Interviewer: What is the target?

Designer: A Uma2 family endonuclease from an Acidobacteriaceae bacterium, possibly just one domain of it. The site spans a helix, strands and nearby loops, mixing hydrophobic and charged side chains. All structures and outcomes here are a model's predictions, plausible but untested by experiment.

Interviewer: The target's sequence is MKEDICMATAARLTIAEFEQQYGAEKPYYEYWYGEPVQKSMPTWLHALLQRILTNLLCEAGYEAGAEVKLRIDPDFQPIPDIIATRAPIELPYPTRAVDVVIEILSDEDRMARILTKCRAYESWGFEQIYVVDSNARLIFRWIDRRLEEVNSVASIPVDRVWSALDQRLQ

The starting design, a 65-residue minibinder, is QRRRRSDYDFDSDEYEDFLRVFRLSPRRRRALLDGDDGDDSGDEDRRQLRRLLRKMMQQYLEDRR

How do we tell their residues apart?

Designer: Every residue we name above 100 is the target's, and the rest are the binder's. Each candidate is compared with its parent, the best design so far.

Interviewer: Take phenylalanine in place of Arg23, with tryptophan in place of Tyr60. Arg23, in a loop, lies against Glu148, near the like-charged Arg146, and its backbone hydrogen-bonds to Leu147 and Glu149. Tyr60, in the third helix, touches Met111 and Leu115. Do you estimate that binding strengthens, weakens or holds?

Designer: It weakens, by this estimate, and the model cannot place the binder reliably. Phenylalanine may suit its charged surroundings poorly, or tryptophan may be too bulky.

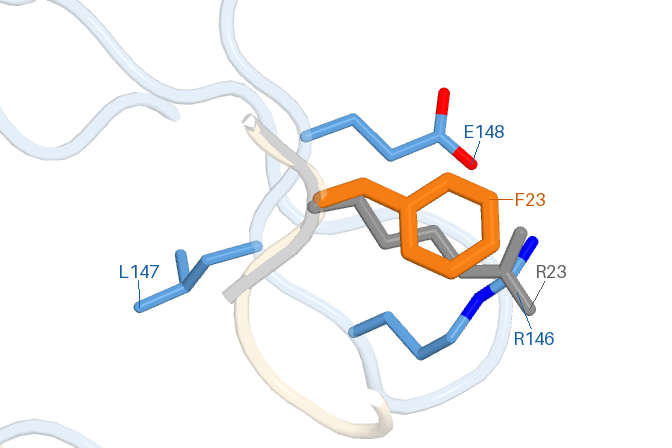
Phenylalanine in place of Arg23 near Arg146, Leu147 and Glu148, with the old side chain gray, the new one orange and target residues blue. Here and below, any dashes link polar atoms that lie close in one sampled model; the description keeps to bonds found in a majority of the models.

Interviewer: Next is tyrosine in place of Phe22, a loop residue touching Met111, Phe140 and Leu147, with lysine in place of Arg23. Is that bad news for binding?

Designer: No, the prediction is good news, and this becomes the parent. Tyr22 keeps Phe140 and Leu147 but leaves Met111. Lys23 retains the backbone bonds, rests against Arg146 and forms a salt bridge with Glu148, while Leu19's backbone gains a hydrogen bond to Arg146. Better charge pairing may help, though either replacement could contribute.

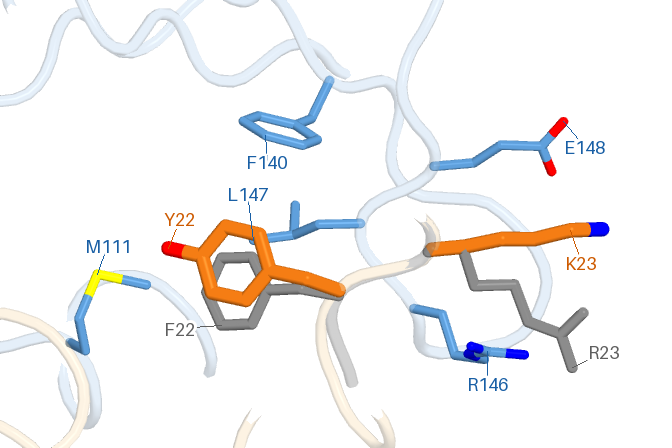
Lysine in place of Arg23 and tyrosine in place of Phe22, with Met111, Phe140, Arg146, Leu147 and Glu148.

Interviewer: In the first helix, Arg20 bonds to Arg146 through its backbone. In the third, Asp63 sits against Arg110 and Met111. Does methionine in place of Arg20, with glutamate in place of Asp63, make a better binder?

Designer: No, a far worse one in the prediction, with no dependable pose. Methionine could make the same backbone bond, and glutamate keeps the charge. Its extra length might fit badly, but the cause is unresolved.

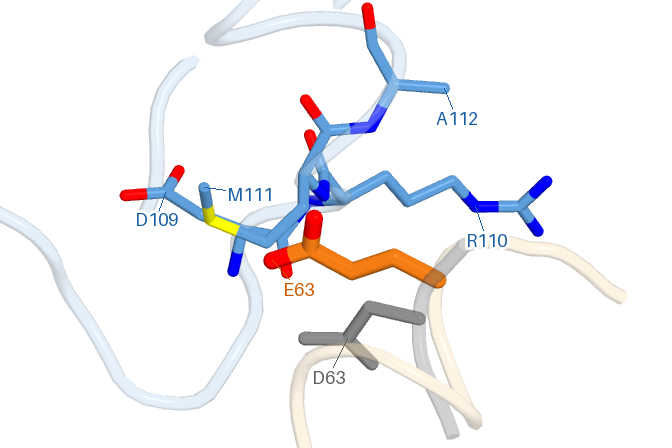
Glutamate in place of Asp63, overlaid on the parent's pose beside Asp109, Arg110, Met111 and Ala112.

Interviewer: What is your estimate for tryptophan in place of Lys23, the partner of Glu148?

Designer: Weaker binding, by this estimate. Tryptophan still touches Arg146 and Glu148 and keeps the backbone bonds, but the salt bridge goes, as does Leu19's hydrogen bond. Covering this surface apparently cannot substitute for pairing with its charge.

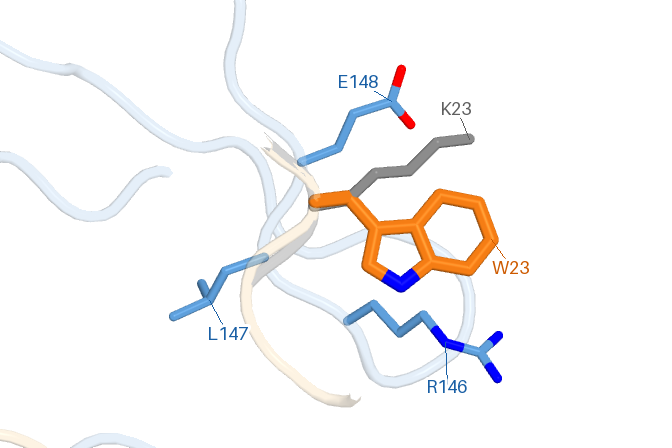
Tryptophan in place of Lys23, beside Arg146, Leu147 and Glu148.

Interviewer: Leu24, in the same loop, rests on Phe140. Is aspartate in place of Leu24 bad news?

Designer: Yes, very bad news for predicted binding, and no convincing complex emerges. A carboxylate probably pays heavily for shedding water beside an aromatic ring, where leucine offers a hydrophobic contact.

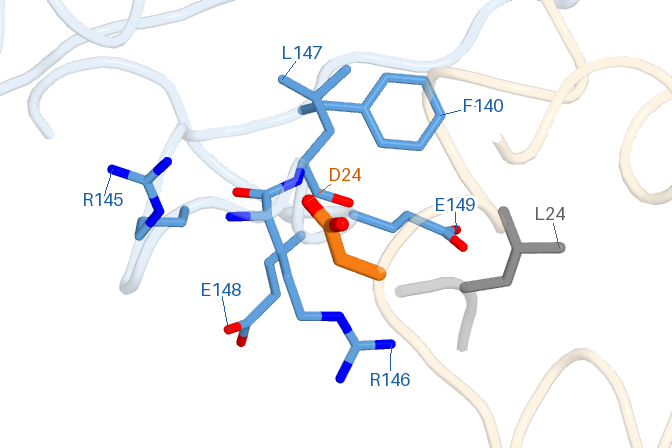
Aspartate in place of Leu24, overlaid on the parent's pose near Phe140 and the stretch from Arg145 to Glu149.

Interviewer: Tyr22 touches Phe140 and Leu147, while the terminal Arg65 grazes Ala112. Does phenylalanine in place of Tyr22, with glutamine in place of Arg65, improve the binder?

Designer: No, it is predicted to be worse. Phe22 regains Met111 and Lys55 pairs with Asp107, but Gln65 has no lasting contact, Lys23 loses its salt bridge and Met56 leaves Leu138. Those losses may outweigh the gains, though neither replacement is isolated.

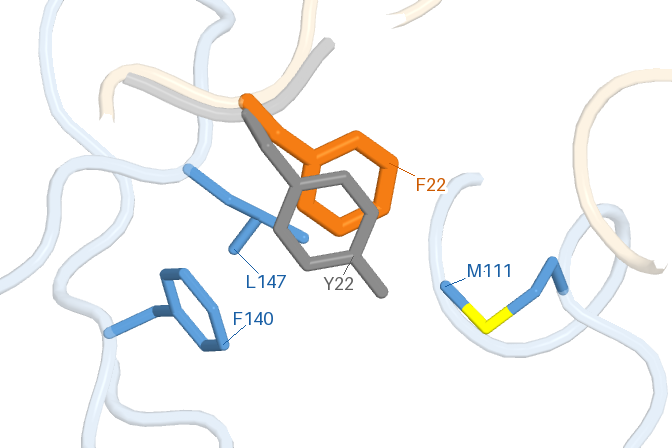
Phenylalanine in place of Tyr22, with Met111, Phe140 and Leu147.

Interviewer: Consider asparagine in place of Lys23, Glu148's partner, and asparagine in place of Arg64, which brushes Ala112 from the third helix. Stronger, weaker or unchanged?

Designer: Much weaker, by this estimate, and the binder's placement is uncertain. Short, neutral asparagine cannot supply the salt bridge, which may matter, but the replacement at 64 could share the blame.

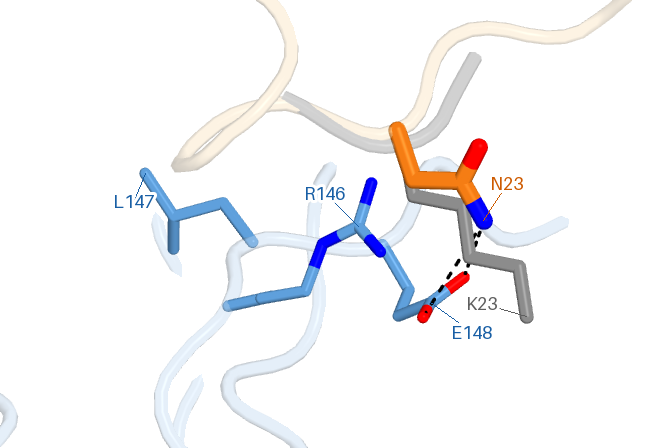
Asparagine in place of Lys23, near Arg146, Leu147 and Glu148.

Interviewer: Is it bad news to have histidine in place of Leu24, against Phe140, together with tyrosine in place of Arg64, beside Ala112?

Designer: Yes, the prediction is far worse, without a trustworthy pose. Like aspartate, histidine is more polar than leucine, consistent with position 24 needing a hydrophobic side chain. Tyrosine's own effect is unknown.

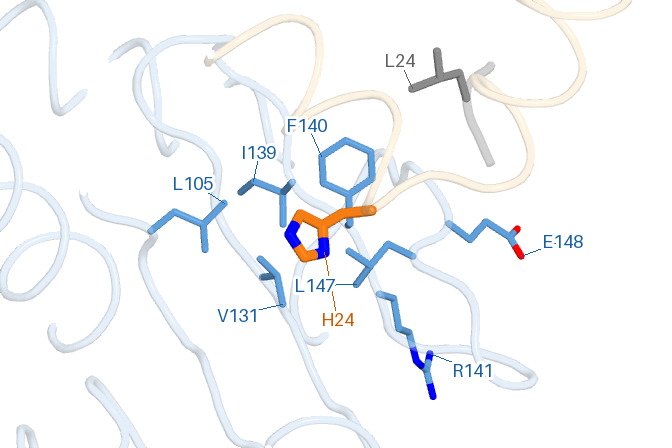
Histidine in place of Leu24, overlaid on the parent's pose among residues including Ile139, Phe140, Arg141, Leu147 and Glu148.

Interviewer: Gln1, at the binder's tip, makes no consistent contact, and Arg64 only skims Ala112. Does arginine in place of Gln1, with methionine in place of Arg64, give a better binder?

Designer: Yes, in the model it does, and both carry forward. Arg1 also makes no consistent contact, whereas Met64 settles against Met111, Ala112 and Leu115. Val21 gains packing with Leu147 too. A flexible, nonpolar side chain on that hydrophobic helix is a plausible explanation, though it isn't tested alone.

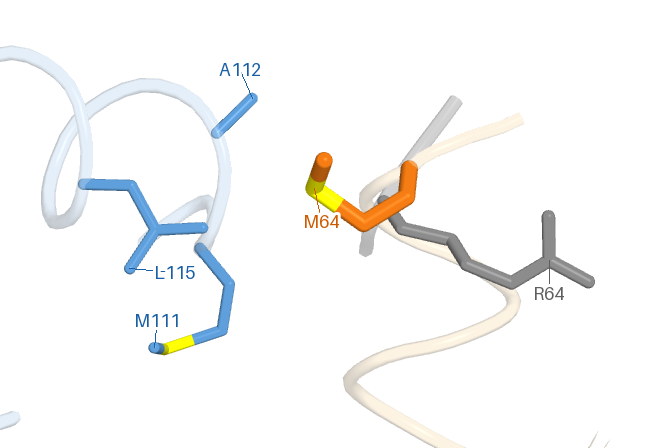
Methionine in place of Arg64, with Met111, Ala112 and Leu115.

Interviewer: Along the third helix, Leu52 touches Ala136, and Met56 touches Ala136, Leu138 and Phe140. How would you estimate lysine in place of Leu52, with leucine in place of Met56?

Designer: Binding weakens, by this estimate. Lys52 still meets Ala136, but Leu56 keeps only Phe140, and Tyr60 loses Met111. Shorter, branched leucine may lack methionine's reach, although this pair cannot establish that.

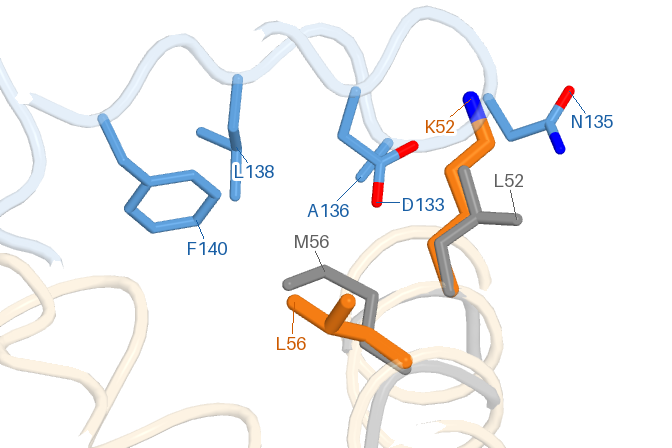
Leucine in place of Met56 and lysine in place of Leu52, near Asp133, Asn135, Ala136, Leu138 and Phe140.

Interviewer: Val21, in the first helix, contacts Leu115 and Leu147 and shares a backbone hydrogen bond with the latter. Is methionine in place of Val21 bad news, alongside tyrosine in place of Met56 on its Leu138 and Phe140 patch?

Designer: Yes, predicted binding is much poorer, and the model finds no reliable arrangement. Both side chains grow, so either might crowd the interface.

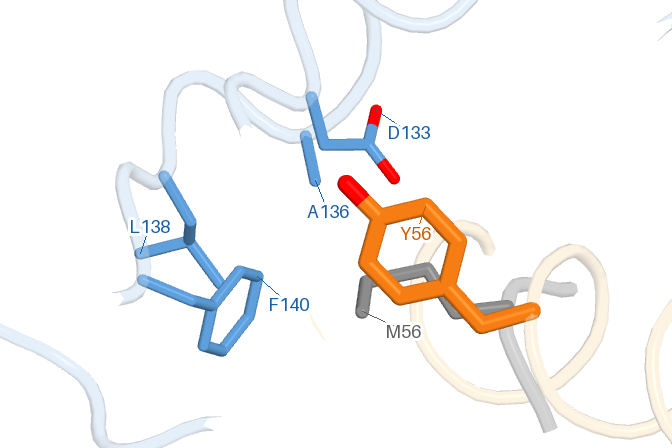
Tyrosine in place of Met56, overlaid on the parent's pose with Asp133, Ala136, Leu138 and Phe140.

Interviewer: Arg28, in the second helix, touches Leu138 and forms a salt bridge with Glu149. Does histidine in place of Arg28 make a better binder?

Designer: Yes, it is predicted to, and this is the new parent. His28 lies against Glu149 and hydrogen-bonds to it. The salt bridge and its Leu138 contact disappear, and Leu52 and Met56 leave Ala136. The contacts don't readily explain the gain, though a compact ring may be easier to hold in position than a long arginine.

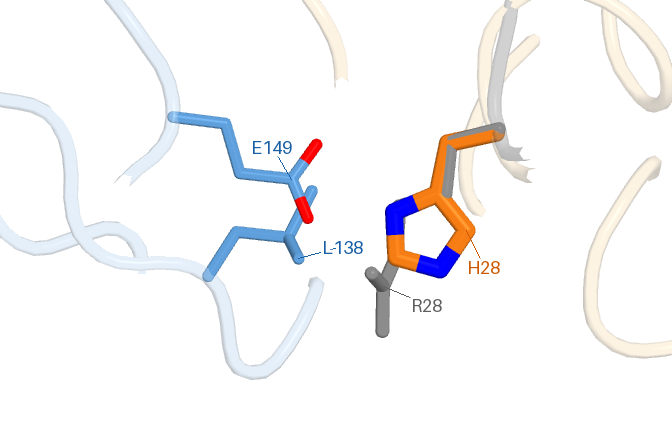
Histidine in place of Arg28, with Leu138 and Glu149.

Interviewer: What do you estimate for phenylalanine in place of Tyr22 by itself, where tyrosine meets Phe140 and Leu147?

Designer: Weaker binding, by this estimate. Phe22 adds Met111 and Asp63 forms a salt bridge with Arg110, while Val21 loses its packing on Leu147. This isolates a preference for tyrosine, but the contacts don't show why its hydroxyl helps.

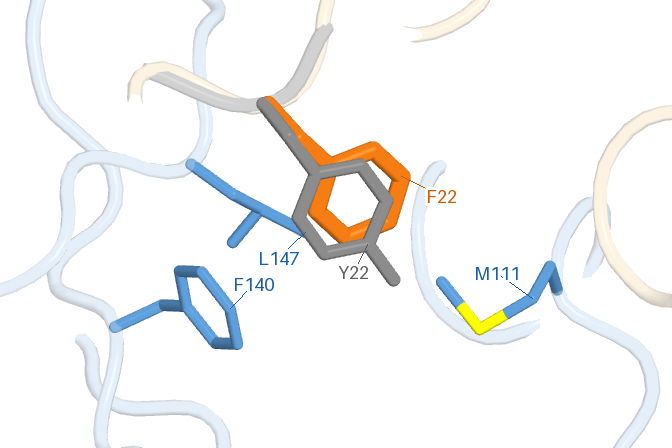
Phenylalanine in place of Tyr22, beside Met111, Phe140 and Leu147.

Interviewer: Leu52 now only brushes Asn135. Is lysine in place of Leu52, alone, bad news?

Designer: No, neither good nor bad in the prediction, so the parent stays. Lys52 touches Ala136, and this peripheral position seems tolerant. That points to leucine at 56 as the likelier problem in the earlier pair, although the parent differs.

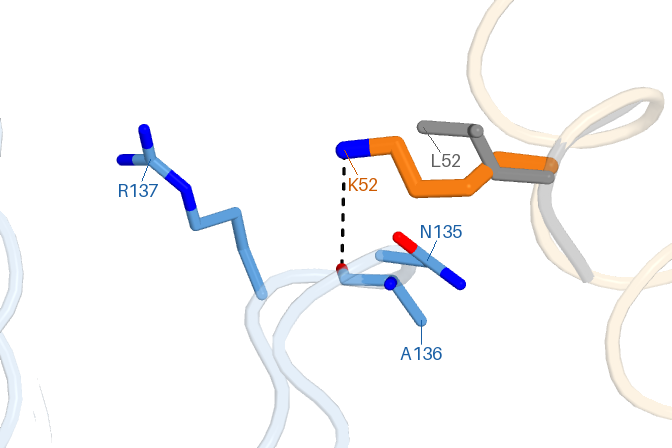
Lysine in place of Leu52, near Asn135, Ala136 and Arg137.

Interviewer: Does threonine in place of Tyr8, a loop residue with no stable target contact, improve things when combined with lysine in place of Leu52, beside Asn135?

Designer: No, predicted binding is about the same. Thr8 makes no stable contact either, and Lys52 again meets Ala136. Neither position appears to bear much of the interface.

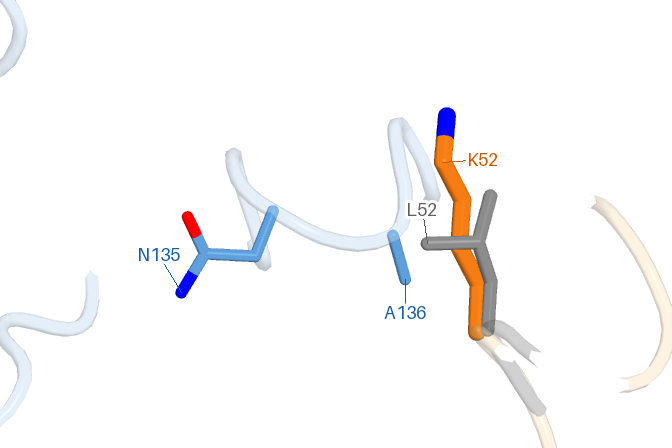
Lysine in place of Leu52, with Asn135 and Ala136.

Interviewer: Take histidine in place of Gln59, which grazes Asp107 from the third helix, with phenylalanine in place of Tyr22, on Phe140 and Leu147. Does binding strengthen, weaken or hold?

Designer: It weakens, by this estimate. His59 just brushes Met111 and Phe22 reaches it, but Met64 loses it. Val21's packing on Leu147 and Met56's on Leu138 also go. Phenylalanine is unfavorable alone, so histidine need not be responsible.

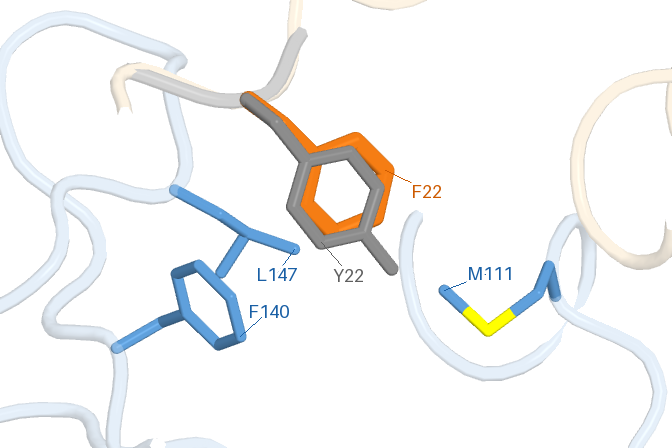
Phenylalanine in place of Tyr22, among Met111, Phe140 and Leu147.

Interviewer: Which design is best overall?

Designer: The candidate that introduces His28, which also carries Arg1, Tyr22, Lys23 and Met64. It is predicted to bind far better than the starting design, with a confidently modelled interface. Its sequence is RRRRRSDYDFDSDEYEDFLRVYKLSPRHRRALLDGDDGDDSGDEDRRQLRRLLRKMMQQYLEDMR

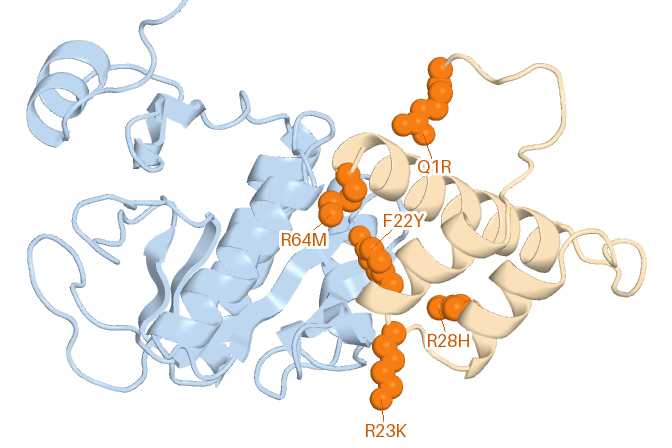
The final complex, with the target pale blue, the binder pale orange and side chains that differ from the start as orange spheres.

Interviewer: What does this target want from a binder?

Designer: The predictions favor a segment running along the target's strand from Arg146 to Glu149, held by backbone hydrogen bonds from binder positions 19, 20, 21, 23 and 25. They favor compact valine at 21, tyrosine at 22 and hydrophobic leucine at 24 over the patch of Leu115, Phe140 and Leu147. The acidic side suits lysine at 23 for Glu148, with Ser25 and His28 hydrogen-bonding to Glu149.

On the third helix, the favored design has flexible methionines at 56, against Leu138 and Phe140, and at 64, against Met111, Ala112 and Leu115. Tyr60 and Asp63 also meet Met111. Positions 8 and 52 look tolerant.

The predictions argue against phenylalanine at 22, losing the positive charge at 23, and polar residues at 24. Extra bulk at 21, 56, 60 or 63 also looks risky, though that evidence comes only from paired replacements.